An arginine stands out on this site of a plasmid stabilization protein from Alphaproteobacteria, offering a binder both a charged tip and a long stem to lean on. Beside it runs a hydrophobic patch formed by helices and a strand, with acidic residues at its edges.

Target sequence: MIVAFSPRSARDLEALADYIARDNPQRALSFIAELRDACMGLAEFPDRFPLSRVGREGTRQRIFGQYAIIYRVEGQTVRILQVIHAARLA

Starting design, a 71-residue minibinder: MTKEELEKEMDKKLEEFKDFKEKSDNPDFGFLLAIALKIIFKIFNNESNSPEKRLEALEEFIELIEKFKNQ

The predicted pose of the binder on its target:
């Protein structure tokens, strides 16, 4: 399976990285690396994480630190739809 | 590494990234690296940052590029 990012998720990640970098550029760099690893890991057993109430039916969420990766399995593609603060799920 | 050696290594890695991005059939991950490069460029150009902080950022940058190249 392959992992792809929607335009919305790319904007989410850029905004998050820029926000973190204002106070801690080193943390922003490590955040990007960790986020990439978490997203790549979704190509294996993508159904292991719970369904999300965010988005359309069949959308799933993976909690990653303070954030949630919102994604959907579409055939052989895991599509990353949004990356939001996990508090917005509570 | 010295500041000059770090700058040379960064320029080399940027050229390798541009070449990799043009040849990659998975361009979606390239945007993540572009974001990281933007952040590091800001760190290096901010004269308020200590040389140690700038070196730490470059080390993270090199590690990140290697991760993308190994995928």
């Amino acid at each position: 399976m392959i992992v792809a990012f929607s335009p919305r998720s790319a904007r989410d990640l850029e905004a998050l990285a820029d926000y973190i970098a204002r106070d801690n550029p080193q943390r922003a760099l490590s955040f990007i690396a960790e986020l990439r690893d978490a997203c790549m890991g979704l190509a294996e057993f993508p159904d292991r994480f719970p369904l999300s109430r965010v988005g359309r039916e069949g959308t799933r969420q993976r909690i990653f630190g303070q954030y949630a990766i919102i994604y959907r399995v579409e055939g052989q593609t895991v599509r990353i739809l949004q990356v939001i603060h996990a508090a917005r799920l509570a | 590494m010295t500041k000059e050696e770090l700058e040379k290594e960064m320029d080399k890695k940027l050229e390798e990234f541009k070449d990799f991005k043009e040849k990659s059939d998975n361009p979606d991950f390239g945007f993540l690296l572009a974001i990281a490069l933007k952040i590091i460029f800001k760190i290096f150009n901010n004269e308020s940052n200590s040389p140690e902080k700038r070196l730490e950022a470059l080390e993270e940058f090199i590690e990140l590029i290697e991760k993308f190249k190994n995928q």

That arginine, the target's Arg36, meets both the second and third helices of the starting binder. Each mutant below is compared with the baseline, the best design up to that point. All structures and binding effects here are computed, and none has been measured.

## Mutant 1: positions 32, 35, 38 and 56

The binder gets methionine in place of Leu32, leucine in place of both Ile35 and Lys38, and alanine in place of Glu56. In the baseline, Leu32 touches target Ile32 and Arg36, Ile35 touches target Glu14 and Ile32, Lys38 forms salt bridges with target Glu14 and Asp18, and Glu56 grazes target Gln26.

This mutant is predicted to bind more weakly and is dropped. No reliable bound structure emerges, though losing the lysine's charge pairing is one plausible cost.

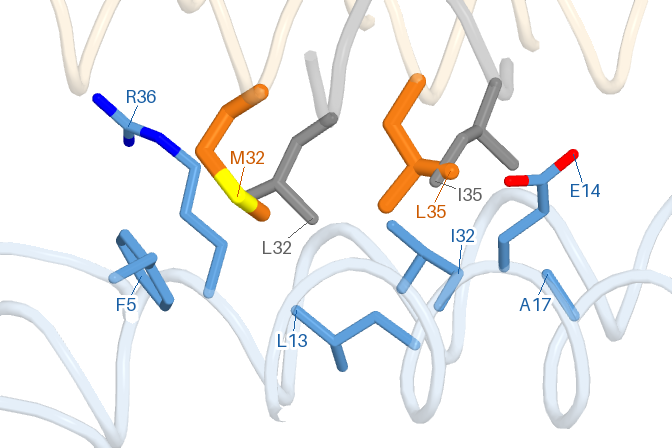
Leucine in place of Ile35 and methionine in place of Leu32, old side chains gray and new ones orange, with target Phe5, Leu13, Glu14, Ile32 and Arg36 in blue. Here and below, any dashes link polar atoms that lie close in one sampled model; some don't hold up in repeat predictions, and the text doesn't count them.

## Mutant 2: positions 28, 35 and 56

Alanine goes in place of Asp28, leucine in place of Ile35 and alanine in place of Glu56. Asp28 rests on target Ala4, Ile35 on target Glu14 and Ile32, and Glu56 just reaches target Gln26.

Predicted binding is stronger, and this becomes the baseline. Binder Ala28 sits against target Val3 and Phe5, with a backbone-to-backbone hydrogen bond to Val3, whose backbone also bonds to binder Asn26. Binder Leu35 keeps the old contacts and adds target Leu13 and Ala17. A closer approach to the strand and fuller coverage of the helix may both contribute.

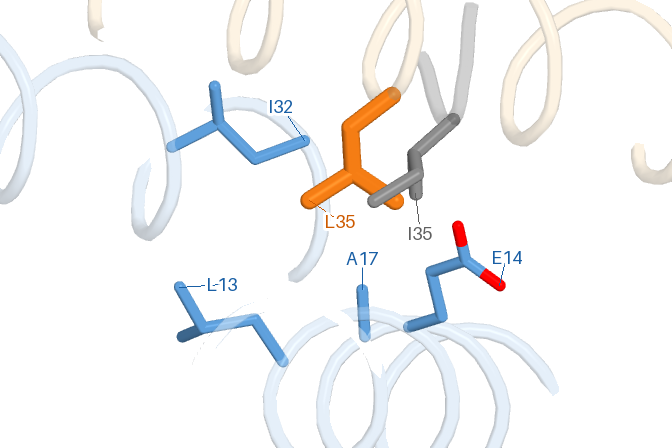
Leucine in place of Ile35, with target Leu13, Glu14, Ala17 and Ile32.

## Mutant 3: positions 36, 42 and 56

This mutant has isoleucine in place of Ala36, phenylalanine in place of Lys42 and lysine in place of Ala56. Ala36 lies against target Ile32, Lys42 makes a salt bridge with target Asp18, and Ala56 brushes target Gln26.

It comes out far behind in the prediction and is discarded. With no trustworthy model of the complex, a lost salt bridge and crowding near target Ile32 are only guesses.

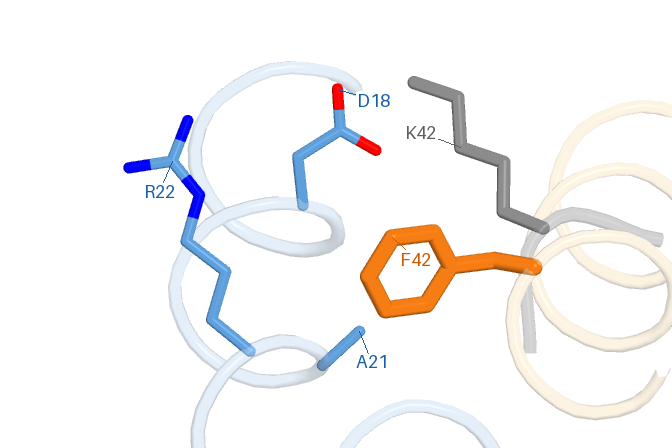
Phenylalanine in place of Lys42, with target Asp18, Ala21 and Arg22.

## Mutant 4: positions 28 and 64

Aspartate returns in place of binder Ala28, which contacts target Val3 and Phe5. Phenylalanine comes in place of Leu64, which covers target Ile32 and Ala33 from the third helix.

The pair underperforms badly in silico, so the baseline stands. Phe64 keeps the leucine's partners, but Asp28 shifts to target Val3 and Ala4, and the hydrogen bonds to Val3 disappear. A carboxylate probably suits this nonpolar spot poorly, although the larger ring at 64 may share the blame.

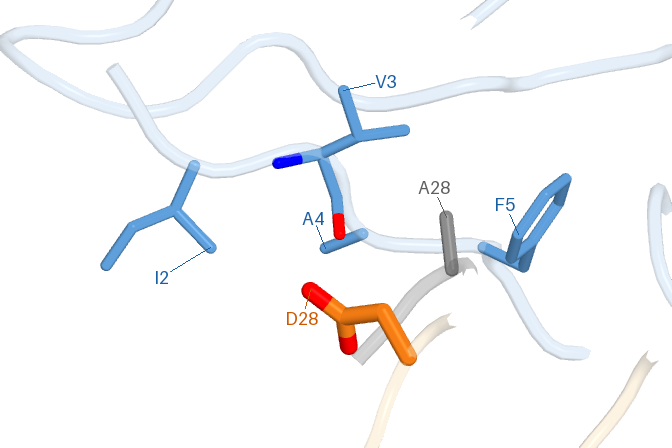
Aspartate in place of binder Ala28, with target Ile2, Val3, Ala4 and Phe5.

## Mutant 5: position 25

The only substitution is glutamate in place of Asp25, a binder loop residue with no lasting target contact.

Predicted binding is essentially unchanged, and Asp25 stays. The glutamate finds no steady partner either, so the same charge on a longer arm seems to matter little.

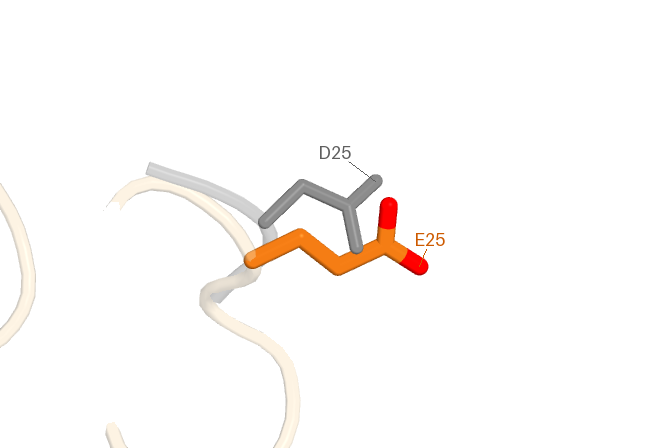
Glutamate in place of Asp25, with no target residue near enough to show.

## Mutant 6: positions 32, 40, 60 and 61

The binder takes methionine in place of Leu32, lysine in place of Ile40, arginine in place of Glu60 and glutamine in place of Phe61. Leu32 nestles among target Phe5, Ile32, Leu35 and Arg36. The others all meet target Leu29, Ile40 only lightly, and Glu60 also reaches target Gln26 and Ser30.

Predicted binding is much weaker, and nothing is kept. The binder cannot be placed with confidence, but putting polar groups where hydrophobic ones flank target Leu29 is a likely liability.

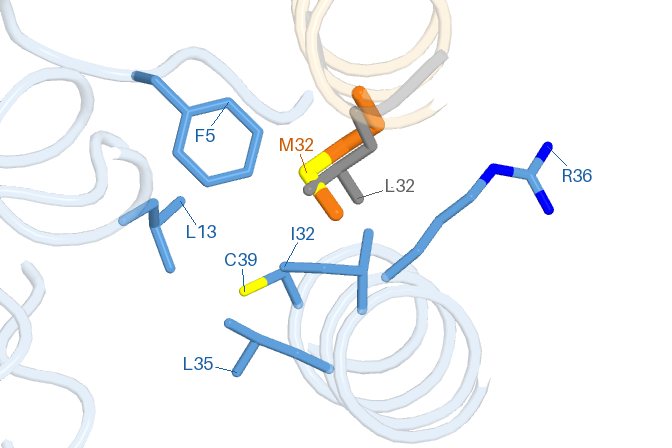
Methionine in place of Leu32, with target Phe5, Leu13, Ile32, Leu35, Arg36 and Cys39.

## Mutant 7: positions 28, 36 and 42

Here the binder has methionine in place of Ala28, leucine in place of Ala36 and histidine in place of Lys42. The old residues contact the target's strand, its Ile32 and its Asp18, respectively.

The mutant comes out behind in the prediction and is set aside. Met28 adds target Met40, but the hydrogen bonds to target Val3 go. Leu36 touches target Ile32 while binder Leu32 loses it, suggesting competition for space. His42 gives up the salt bridge and only skims target Ala21 and Pro25.

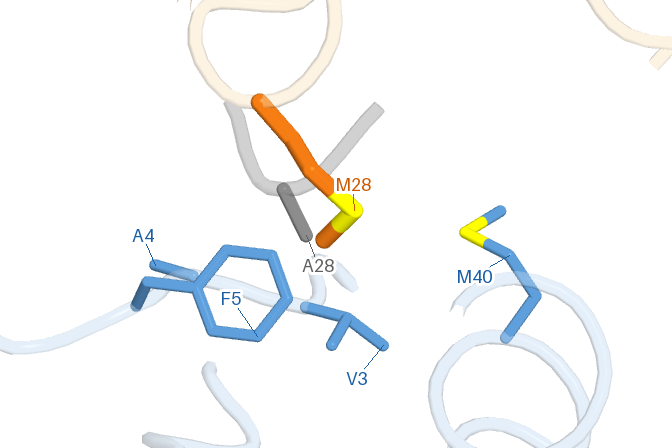
Methionine in place of binder Ala28, with target Val3, Ala4, Phe5 and Met40.

## Mutant 8: positions 26 and 49

The binder's loops receive isoleucine in place of Asn26, which hydrogen-bonds to the backbone of target Val3, and arginine in place of Asn49, which grazes target Pro25.

The result is about level in silico, and the baseline holds. Ile26 bonds backbone to backbone with target Phe5, Arg49 bonds to the backbone of target Ala21, and binder Asp25 pairs with target Arg79. Such peripheral polar contacts may gain little over contact with water.

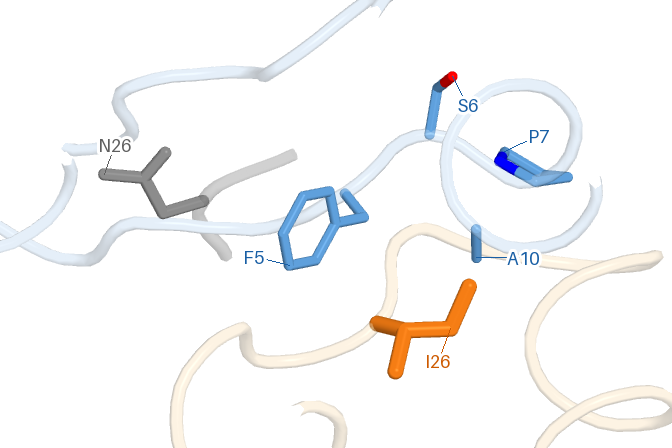
Isoleucine in place of Asn26, the old binder overlaid on the new pose, with target Phe5, Ser6, Pro7 and Ala10.

## Mutant 9: positions 35 and 68

Valine stands in place of binder Leu35, which spans target Leu13, Glu14, Ala17 and Ile32. Tryptophan stands in place of Phe68, which leans on target Arg36.

This design is predicted to bind far more weakly and is not kept. Its bound arrangement is uncertain. Valine may be too short, and it favors helices less than leucine, or tryptophan may be too bulky beside the arginine.

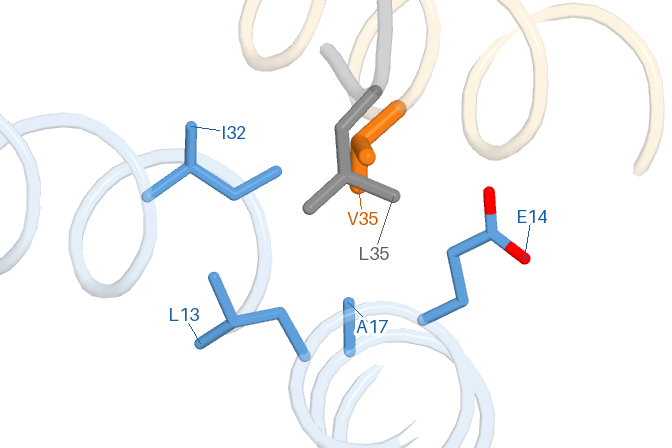
Valine in place of binder Leu35, with target Leu13, Glu14, Ala17 and Ile32.

## Mutant 10: positions 29 and 39

The second helix gets glutamine in place of Phe29, which touches target Arg36 and Met40, and valine in place of Ile39, which touches target Ala17, Asp18 and Leu29.

The mutant outperforms the baseline in silico and replaces it. Gln29 hardly reaches target Met40, Val39 settles on target Leu29 and Ile32, and binder Glu60 gains a hydrogen bond to target Gln26. Less bulk may let the helices seat better, though neither substitution is tested alone.

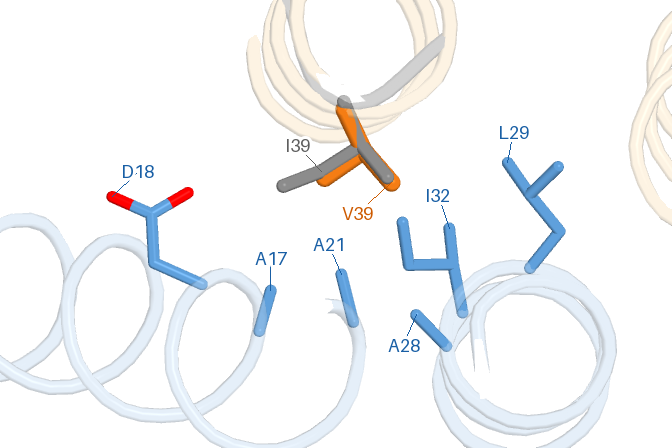
Valine in place of Ile39, with target Ala17, Asp18, Ala21, Ala28, Leu29 and Ile32.

## Mutant 11: positions 23, 26, 34 and 43

The binder carries serine in place of Lys23, aspartate in place of Asn26, serine in place of Ala34 and alanine in place of Ile43. Ile43 rests on target Pro25, Asn26 now only brushes target Val3 and Met40, and the others have no stable contact.

It comes out ahead in the prediction, and all four carry forward. Ala43 still meets target Pro25, while binder Val39 gains target Pro25 and Ala28, and binder Phe31 gains target Glu14. Closer packing may outweigh the loss of the backbone bond between binder Ala28 and target Val3.

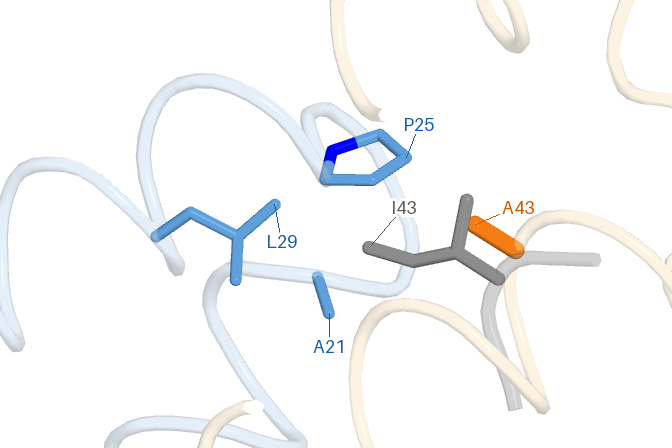
Alanine in place of Ile43, with target Ala21, Pro25 and Leu29.

## Mutant 12: position 21

Leucine goes in place of Lys21, which sits in the binder's first helix and makes no persistent target contact.

The mutant is predicted to bind more tightly and becomes the baseline. Leu21 also stays off the target, so contacts do not explain the gain. It might steady the binder's own fold.

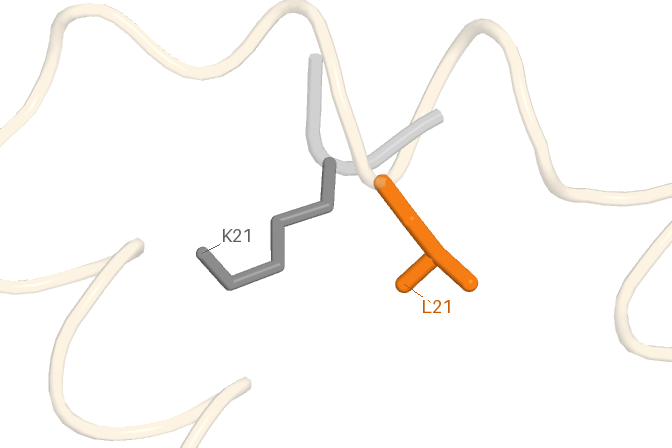
Leucine in place of Lys21, with no target residue close enough to draw.

## Mutant 13: positions 28, 35, 56 and 68

The binder has leucine in place of Ala28, phenylalanine in place of Leu35, histidine in place of Ala56 and alanine in place of Phe68. On the target, the first old residue touches Val3 and Phe5, the second the patch around Leu13, the third Gln26 and the fourth Arg36.

Predicted binding is far weaker, leaving the baseline in place. No dependable complex is available to inspect. Enlarging three interface side chains could hold the helices off the target, and alanine cannot cover the arginine as a ring does.

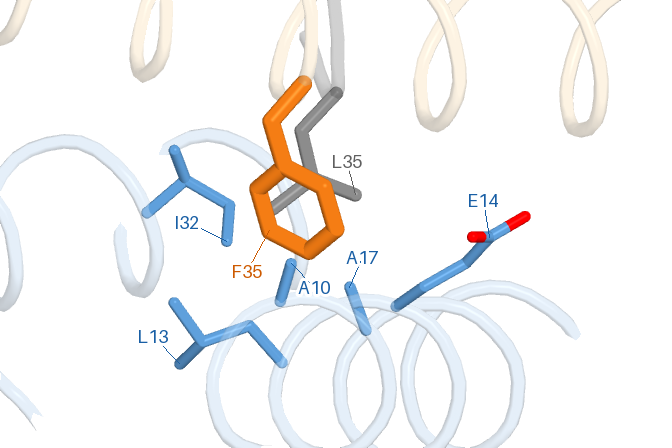
Phenylalanine in place of binder Leu35, with target Ala10, Leu13, Glu14, Ala17 and Ile32.

## Mutant 14: position 61

Alanine comes in place of Phe61, whose ring lies against target Leu29 from the binder's third helix.

This substitution underperforms by a wide margin in silico and is dropped. Ala61 scarcely reaches the leucine. Binder Ile40 picks up that contact, but binder Val39 loses target Pro25 and binder Lys67 loses its hydrogen bond to target Arg36. The ring apparently both covers Leu29 and supports the wider interface.

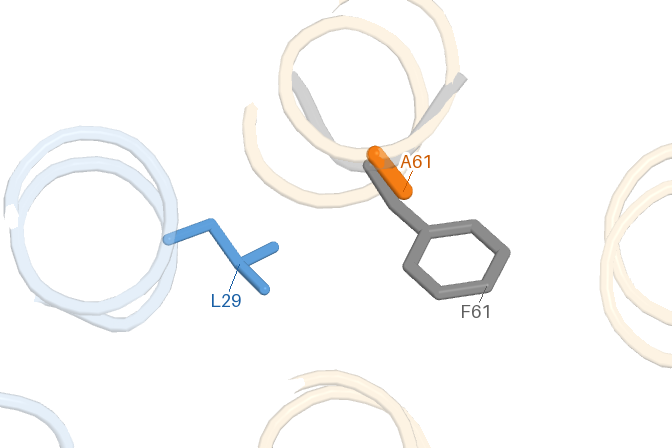
Alanine in place of Phe61, with target Leu29.

## Mutant 15: position 43

Isoleucine returns in place of binder Ala43, which sits on target Pro25.

Predicted binding is weaker, so alanine stays. Ile43 still touches the proline, but binder Val39 no longer does, binder Leu35 loses target Ala17, and binder Phe31 loses target Glu14. This isolates one substitution from mutant 11 and suggests that the larger side chain props the second helix away from the target.

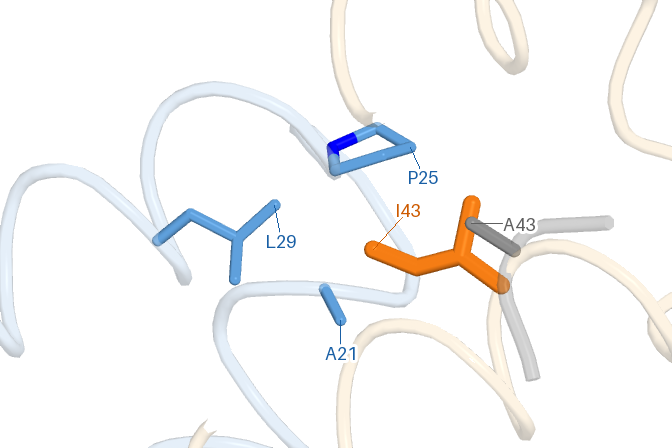
Isoleucine in place of Ala43, with target Ala21, Pro25 and Leu29.

## Mutant 16: positions 10 and 22

The binder's first helix takes tyrosine in place of Met10 and alanine in place of Glu22, neither of which holds a target contact.

The prediction hardly moves, and the baseline is retained. The new residues also stay clear of the target, which probably explains the tie.

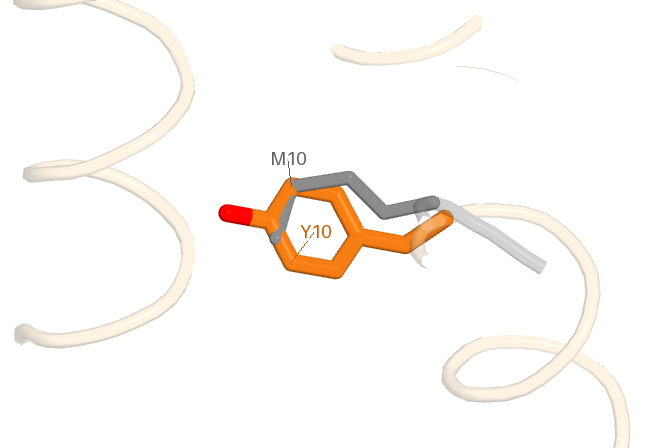
Tyrosine in place of Met10, with no target residue within drawing range.

## What this target wants

The best design is mutant 12, which also carries the substitutions of mutants 2, 10 and 11. It is predicted to bind far more tightly than the start, and its interface is modelled with confidence.

Final sequence: MTKEELEKEMDKKLEEFKDFLESSDDPAQGFLLSLALKVIFKAFNNESNSPEKRLAALEEFIELIEKFKNQ

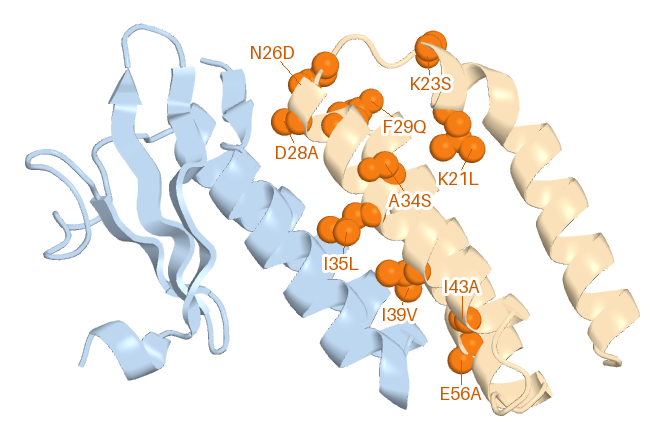
The whole final complex, target pale blue and binder pale orange, with side chains that differ from the start as orange spheres.

The predictions favor a closely fitted hydrophobic face on the binder's second and third helices. Binder Phe31, Leu32 and Leu35 cover the patch around target Phe5, Leu13 and Ile32, and binder Leu64 meets target Ile32 and Ala33. Binder Val39 and Phe61 flank target Leu29, and the ring at 61 is strongly preferred to alanine. At binder position 43, facing target Pro25, alanine does better than isoleucine. Alanine also seems to suit position 28 against the strand, though that evidence comes from combined substitutions.

Around the rim, the favored design matches charges: binder Lys38, Lys42 and Lys67 pair with target Glu14, Asp18 and Asp37, while binder Phe68 lies on target Arg36. Extra polar contacts from the loops bring no clear predicted gain.

The clearest things to avoid are trimming binder position 61 and adding bulk at 43. More tentatively, since these changes come in groups, the predictions disfavor larger residues at binder positions 28 and 36, valine or phenylalanine at 35, and replacing Leu32, Lys38, Lys42 or Phe68.